User: The target is a type II toxin-antitoxin system RelE/ParE family toxin from Cytophagales.

Target sequence: MYQVKLSNRASKTLEKLADGIYERLVDAIHALADNPRPSDCKKLKGQQGYRIRVGEYRVIYDIEDDQLLVFVIDVGHRREIYR

Starting nanobody: QVQLVESGGGSVQAGGSLRLSCAASGNTSGNYIMGWFRQAPGKEREGVAALNTGDGSTYYADSVKGRFTVSLDNAKNTVYLQMNSLKPEDTALYYCAALPARTKRAYPLEAFYNYWGQGTQVTVSA

Structure prediction before any mutation:
């Protein structure tokens, strides 16, 4: 099981969300501890990390396999985080 | 703001039992996920057990299933961790933590918990 850590930015974004999308995002982030590379994850092009989708939201994270660590870099709406 | 105070730690021989308490005070309106975490010397802190006070759902780490039980006393705003059949590897500093219950289950990941107690030591001798 991987350890999960959140950046301050990701944590603040989650706190502001409505409960429905908050629960879905927390569930998805929790699932990364068991499988950091789910079938819908995508390695980002031109920047470090991976992305999963939760509705209109994206979770940007990195994986440190040697440390068994998932670090959530950012959480945001696809229009604000998509590049 | 929620304040958490753990108690009930101590020393016990292997095979013994302890009951930890986590008393919550302050703004305790609404439901919370109450988590128990532990940190052994030289190890990362790990989730041990959790309880969602809203729907009663629980979580137990595989290493403690069948030995530890989490429960709630609503009248006292207190969550208990009953630890039976203790082993030397259960020796750790035990923390109580809380997270507003915005979800329908208990989570073991400390990254989501907002409020933390100071910890209570449990020592299990062989």
């Amino acid at each position: 099981m991987y350890q999960v850590k959140l950046s301050n930015r990701a944590s603040k974004t989650l706190e502001k969300l409505a409960d429905g999308i908050y629960e879905r995002l927390v569930d998805a982030i929790h699932a990364l501890a068991d499988n950091p590379r789910p079938s819908d994850c995508k390695k980002l092009k031109g920047q470090q990390g991976y992305r999963i989708r939760v509705g209109e939201y994206r979770v940007i994270y990195d994986i440190e396999d040697d440390q068994l660590l998932v670090f959530v870099i950012d959480v945001g709406h696809r229009r604000e985080i998509y590049r | 703001q929620v304040q958490l105070v753990e108690s009930g730690g101590g020393s016990v021989q292997a095979g013994g039992s302890l009951r930890l308490s986590c008393a919550a005070s302050g703004n305790t309106s609404g439901n919370y996920i109450m988590g128990w975490f532990r940190q052994a010397p030289g190890k990362e802190r790990e989730g041990v057990a959790a309880l969602n006070t809203g729907d009663g759902s629980t979580y137990y780490a595989d290493s403690v299933k069948g030995r530890f039980t989490v429960s709630l006393d609503n009248a006292k705003n207190t969550v208990y961790l009953q630890m039976n059949s203790l082993k030397p590897e259960d020796t750790a500093l035990y923390y109580c933590a809380a997270l507003p219950a915005r979800t329908k289950r208990a989570y073991p990941l400390e990254a989501f918990y907002n409020y933390w107690g100071q910890g209570t030591q449990v020592t299990v001798s062989a």

Reply: All structures and binding effects here are computed, not measured.

User: Numbering each chain sequentially, what does the binder swap L109R do?

Reply: L109, in CDR3, rests against the target's V4 and H30. The swap is a predicted loss, so the starting design remains the incumbent. The variant has no reliable pose, perhaps because a long, charged side chain suits this partly nonpolar patch poorly.

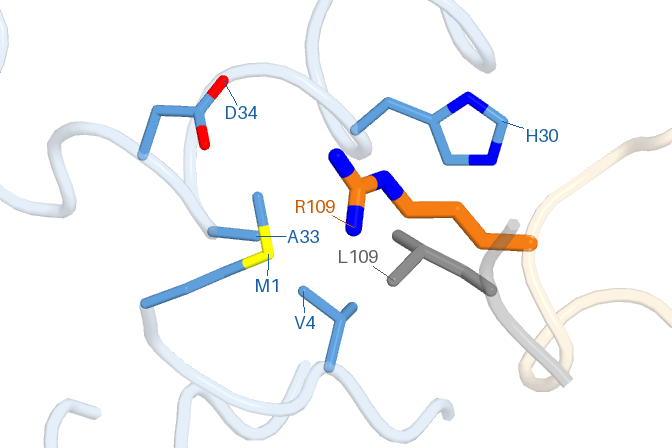
L109R near the target's V4 and H30, with the old side chain gray, the new one orange and target residues blue. In every panel, a dashed line is a polar contact in that particular model; the description keeps to bonds found in a majority of the models.

User: What about D55T/L99S?

Reply: D55, in CDR2, has no steady target contact, and L99, in CDR3, only grazes the target's Y22. This variant comes out ahead in the prediction and becomes the incumbent. Neither new residue holds a contact, while the binder's R102 and P108 lose packing against the target's D19 and H30, respectively. The contacts do not explain the gain.

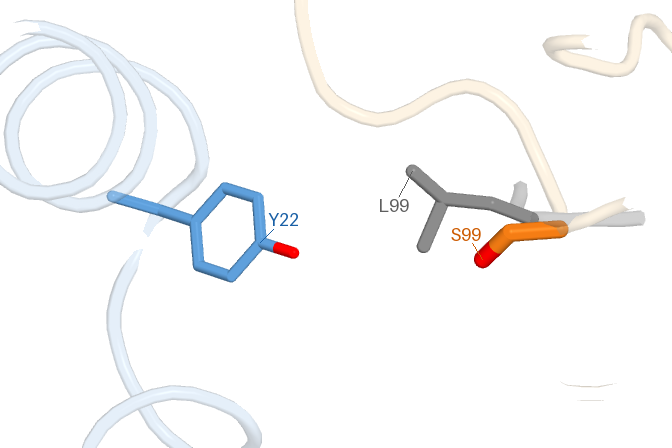
L99S beside the target's Y22.

User: How does Y59Q/R102P fare?

Reply: Y59, in CDR2, leans on the target's H30. R102, in CDR3, hydrogen-bonds to the target backbone at E15 and L17, forms a salt bridge with D19 and lies against Y22. The pair is predicted to be strongly deleterious, with no dependable pose. Proline cannot supply arginine's hydrogen bonds or charge, though losing the tyrosine ring may also matter.

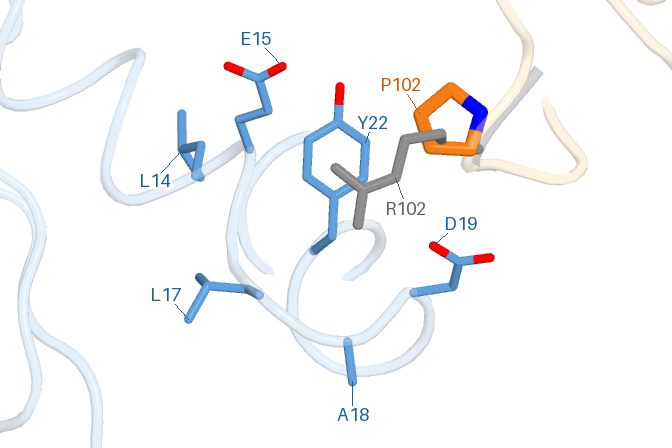
R102P overlaid on the earlier pose, near the target's E15, L17, D19 and Y22.

User: And R102K alone?

Reply: R102 ties together the target's backbone, D19 and Y22. Lysine comes out behind in the prediction. It packs against D19 and Y22, and the binder's A111 gains contact with the target's L6, but the backbone hydrogen bonds and salt bridge disappear. Positive charge alone seems insufficient: arginine's broad guanidinium group can probably reach several acceptors at once.

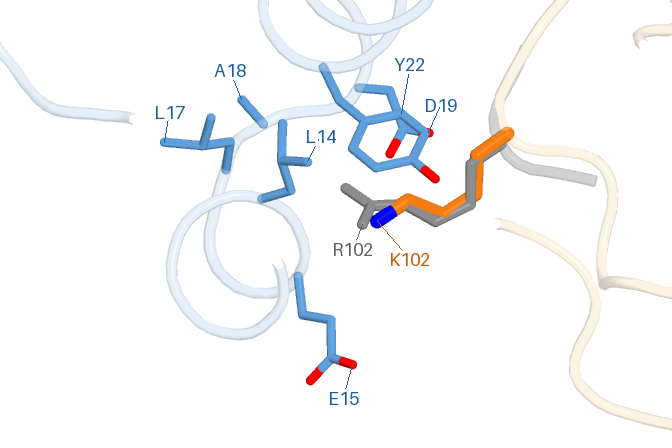
R102K beside the target's E15, L17, D19 and Y22.

User: What happens with R102N/Y107Q?

Reply: Besides R102's network, this alters Y107 in CDR3, which touches the target's V26, D27 and H30 and hydrogen-bonds to D27. The result is a large predicted loss, and the binder's placement is uncertain. The amides probably lack arginine's reach and tyrosine's flat packing surface, but their effects cannot be separated.

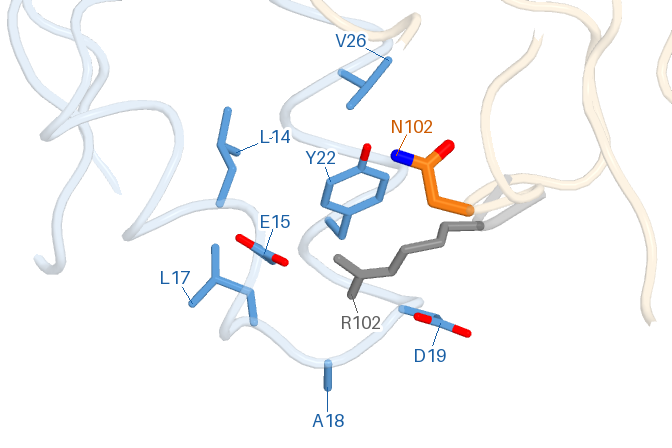
R102N overlaid on the earlier pose, near the target's E15, L17, D19 and Y22.

User: What does A111R do?

Reply: A111, in CDR3, brushes the target's V4, K5 and L6. The swap is predicted to be deleterious. Arginine hydrogen-bonds to the target's L6 backbone and N8, and touches S11. Elsewhere, the binder's E44 pairs with the target's K5, P108 regains H30, and F112 trades I29 for L14. The bulky side chain may shift the loop unfavorably despite these added contacts.

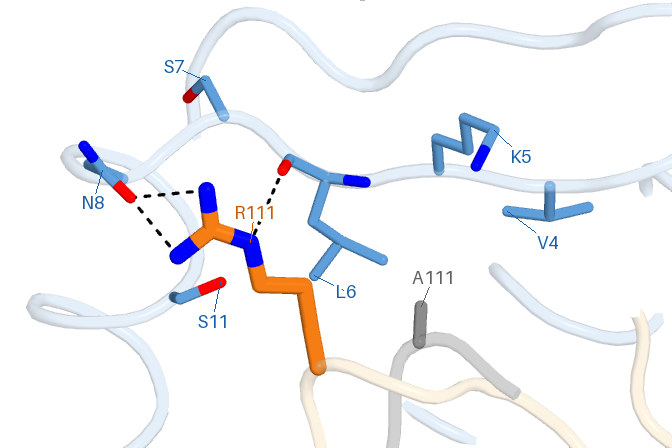
A111R beside the target's L6, N8 and S11.

User: How about R102T/F112L?

Reply: R102 holds the target's D19 and nearby backbone, while F112, in CDR3, sits against the target's L6, V26 and I29. The variant falls far behind in the prediction, without a trustworthy pose. Threonine is likely too short for arginine's bonds, and leucine may cover the hydrophobic patch less fully.

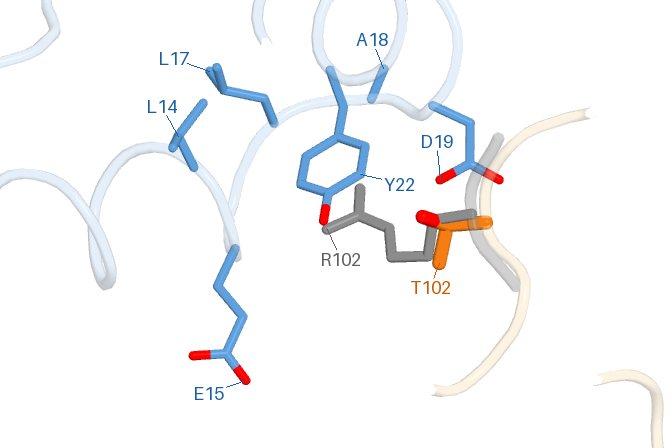
R102T overlaid on the earlier pose, near the target's E15, L17, D19 and Y22.

User: And R102W/T103K?

Reply: Next to R102 and its polar network, T103 nestles against the target's Y22, E23 and V26. A large loss is predicted, and no convincing pose emerges. Tryptophan offers bulk without a positive charge, and lysine is much longer than threonine, so either could be responsible.

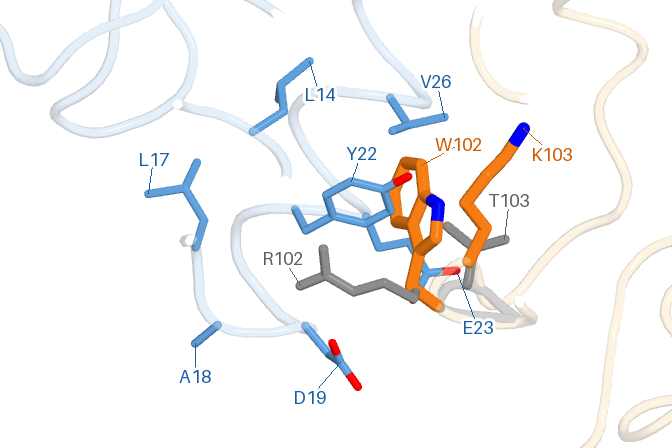
R102W/T103K overlaid on the earlier pose, near the target's D19, Y22, E23 and V26.

User: What does T103K do by itself?

Reply: Here only the threonine touching the target's Y22, E23 and V26 changes. This too is predicted to be strongly deleterious, with the pose unresolved. Despite the acidic E23 nearby, the site probably needs a compact side chain. This swap alone could account for the previous variant's loss.

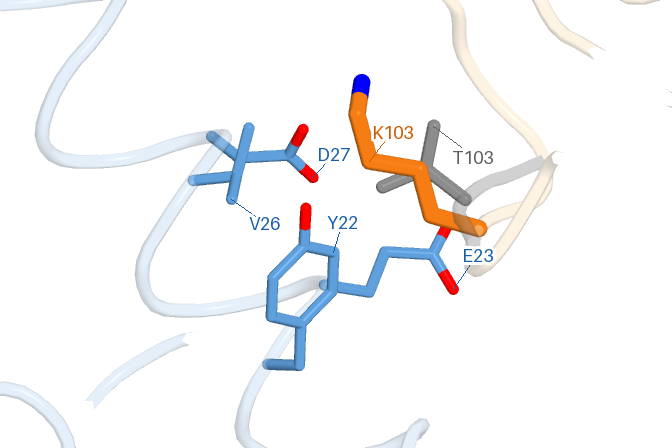
T103K beside the target's Y22, E23 and V26.

User: What about P108I?

Reply: P108, in CDR3, only skims the target's H30. The swap is predicted to be beneficial and joins the incumbent. Isoleucine also hardly touches H30, but the binder's A111 now packs against the target's L6. Removing proline's backbone constraint may let the loop settle better.

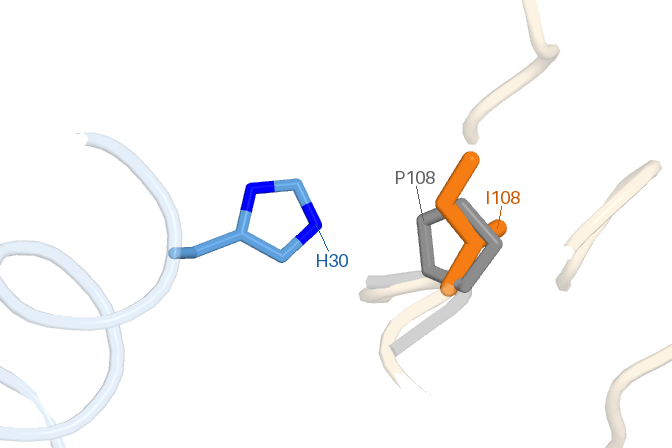
P108I beside the target's H30.

User: How does R102T/Y107R compare?

Reply: In the incumbent, R102's backbone partners also include the target's L14, and Y107 lies against the target's V26 and H30. The prediction puts this variant far behind and gives no firm pose. An arginine at 107 apparently cannot make up for removing the one at 102, and the missing ring may add to the cost.

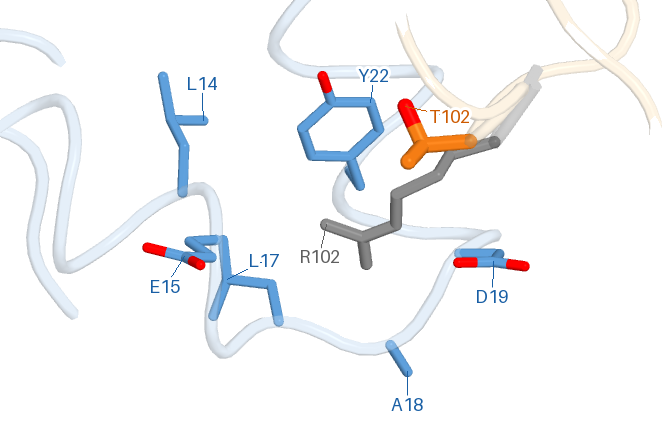
R102T overlaid on the earlier pose, near the target's L14, E15, L17, D19 and Y22.

User: What comes of K104H/L109Y?

Reply: K104, in CDR3, hydrogen-bonds through its backbone to the target's E23, and L109 contacts the target's V4 and H30. Together the swaps give a large predicted loss. Histidine keeps the backbone bond and adds packing and another hydrogen bond with E23. Tyrosine keeps leucine's partners, but the binder's F112 loses the target's I29. Crowding by tyrosine or removal of lysine's charge might be responsible.

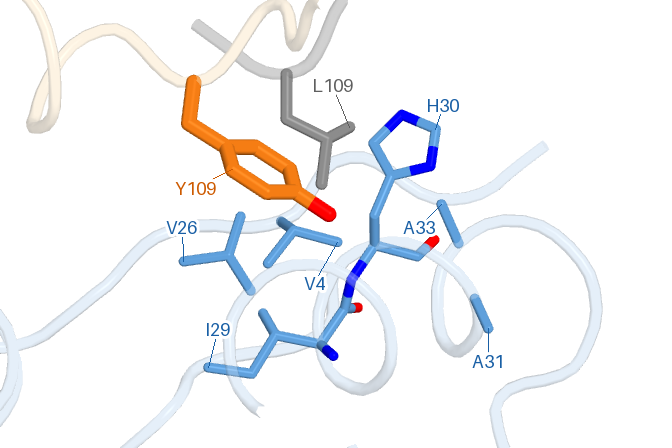
L109Y beside the target's V4, I29 and H30.

User: And R105N/I108T?

Reply: R105, in CDR3, forms a salt bridge with the target's D27, and I108 lightly touches the target's H30. The variant comes out far behind in the prediction. Asparagine merely brushes the target's E23, while threonine remains marginal at H30. The lost salt bridge is a plausible cause, though not an isolated one.

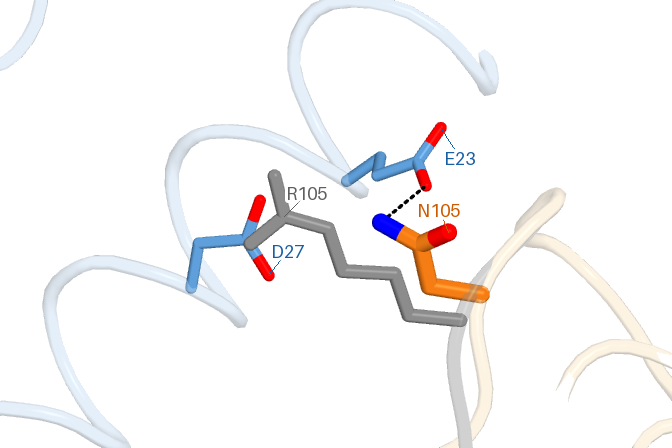
R105N near the target's E23 and D27.

User: What does R102N/I108V give?

Reply: R102 binds the target's backbone and D19, whereas I108 scarcely meets the target's H30. The predicted loss is large, with no credible pose. Valine is a modest change, so suspicion falls mainly on asparagine, which is short and uncharged.

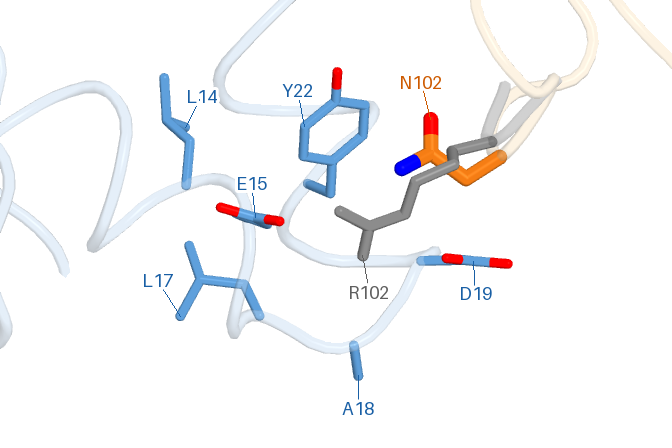
R102N overlaid on the earlier pose, near the target's L14, E15, L17, D19 and Y22.

User: How about R102F/L109S?

Reply: These alter both R102's network around the target's D19 and L109's packing on the target's V4 and H30. The combination is predicted to be strongly deleterious, and its placement is unreliable. Phenylalanine's side chain cannot donate hydrogen bonds, and serine offers little nonpolar surface, so both sites may suffer.

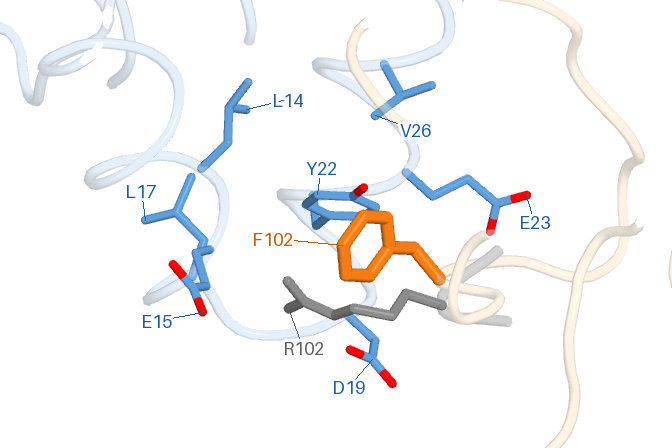
R102F overlaid on the earlier pose, near the target's L14, E15, L17, D19 and Y22.

User: And R102G/F112Y?

Reply: R102 grips the target's backbone, D19 and Y22, and F112 covers the target's L6, V26 and I29. This variant trails far behind in the prediction, with no settled pose. Glycine removes the side chain entirely, and tyrosine may bring a hydroxyl into a greasy patch. Their separate costs are unknown.

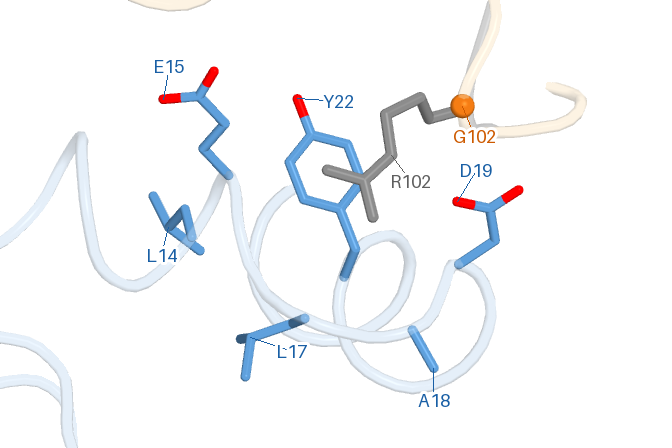
R102G overlaid on the earlier pose, near the target's L14, E15, L17, D19 and Y22.

User: What happens with R105K/A111V?

Reply: R105 pairs with the target's D27, and A111 touches the target's L6. The variant is a predicted gain and becomes the incumbent. Lysine keeps the salt bridge and also packs against D27, while valine stays on L6. The binder's L109 gains the target's A33, and F112 loses L6. Preserving the charge while modestly enlarging a nonpolar side chain may improve the fit, but neither swap earns the credit alone.

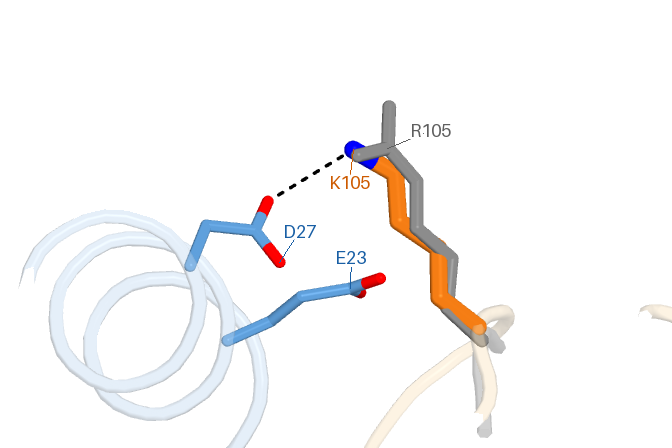
R105K near the target's E23 and D27.

User: Which design is best overall?

Reply: The incumbent carrying D55T/L99S/R105K/P108I/A111V comes out far ahead of the start in the prediction, with a confidently modelled interface. In it, I108 also touches the target's M1 and makes a backbone hydrogen bond to H30.

Final sequence: QVQLVESGGGSVQAGGSLRLSCAASGNTSGNYIMGWFRQAPGKEREGVAALNTGTGSTYYADSVKGRFTVSLDNAKNTVYLQMNSLKPEDTALYYCAASPARTKKAYILEVFYNYWGQGTQVTVSA

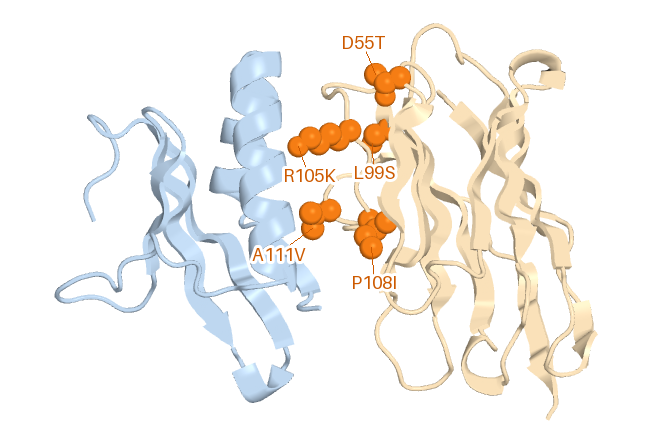
The final complex, with the target pale blue, the binder pale orange and side chains differing from the start as orange spheres.

User: What does this target want from a binder?

Reply: The predictions favor an interface carried by CDR3. They favor arginine at binder position 102, bridging the target's D19 and the backbone at E15 and L17, and a compact threonine at 103 against Y22 and E23. The binder's backbone at 104 bonds to E23, and a positive side chain at 105 pairs with D27.

The remainder is largely packing: the binder's Y107 on the target's V26, D27 and H30, Y59 on H30, L109 on V4, H30 and A33, and F112 on V26 and I29. Isoleucine is preferred to proline at 108, and a small nonpolar residue at 111 suits the target's L6. The evidence for Y59, K104, Y107 and F112 is less direct, since they change only in paired swaps.

The predictions argue against replacing R102, even with lysine, and against long, charged side chains at 103, 109 or 111, even where these add hydrogen bonds.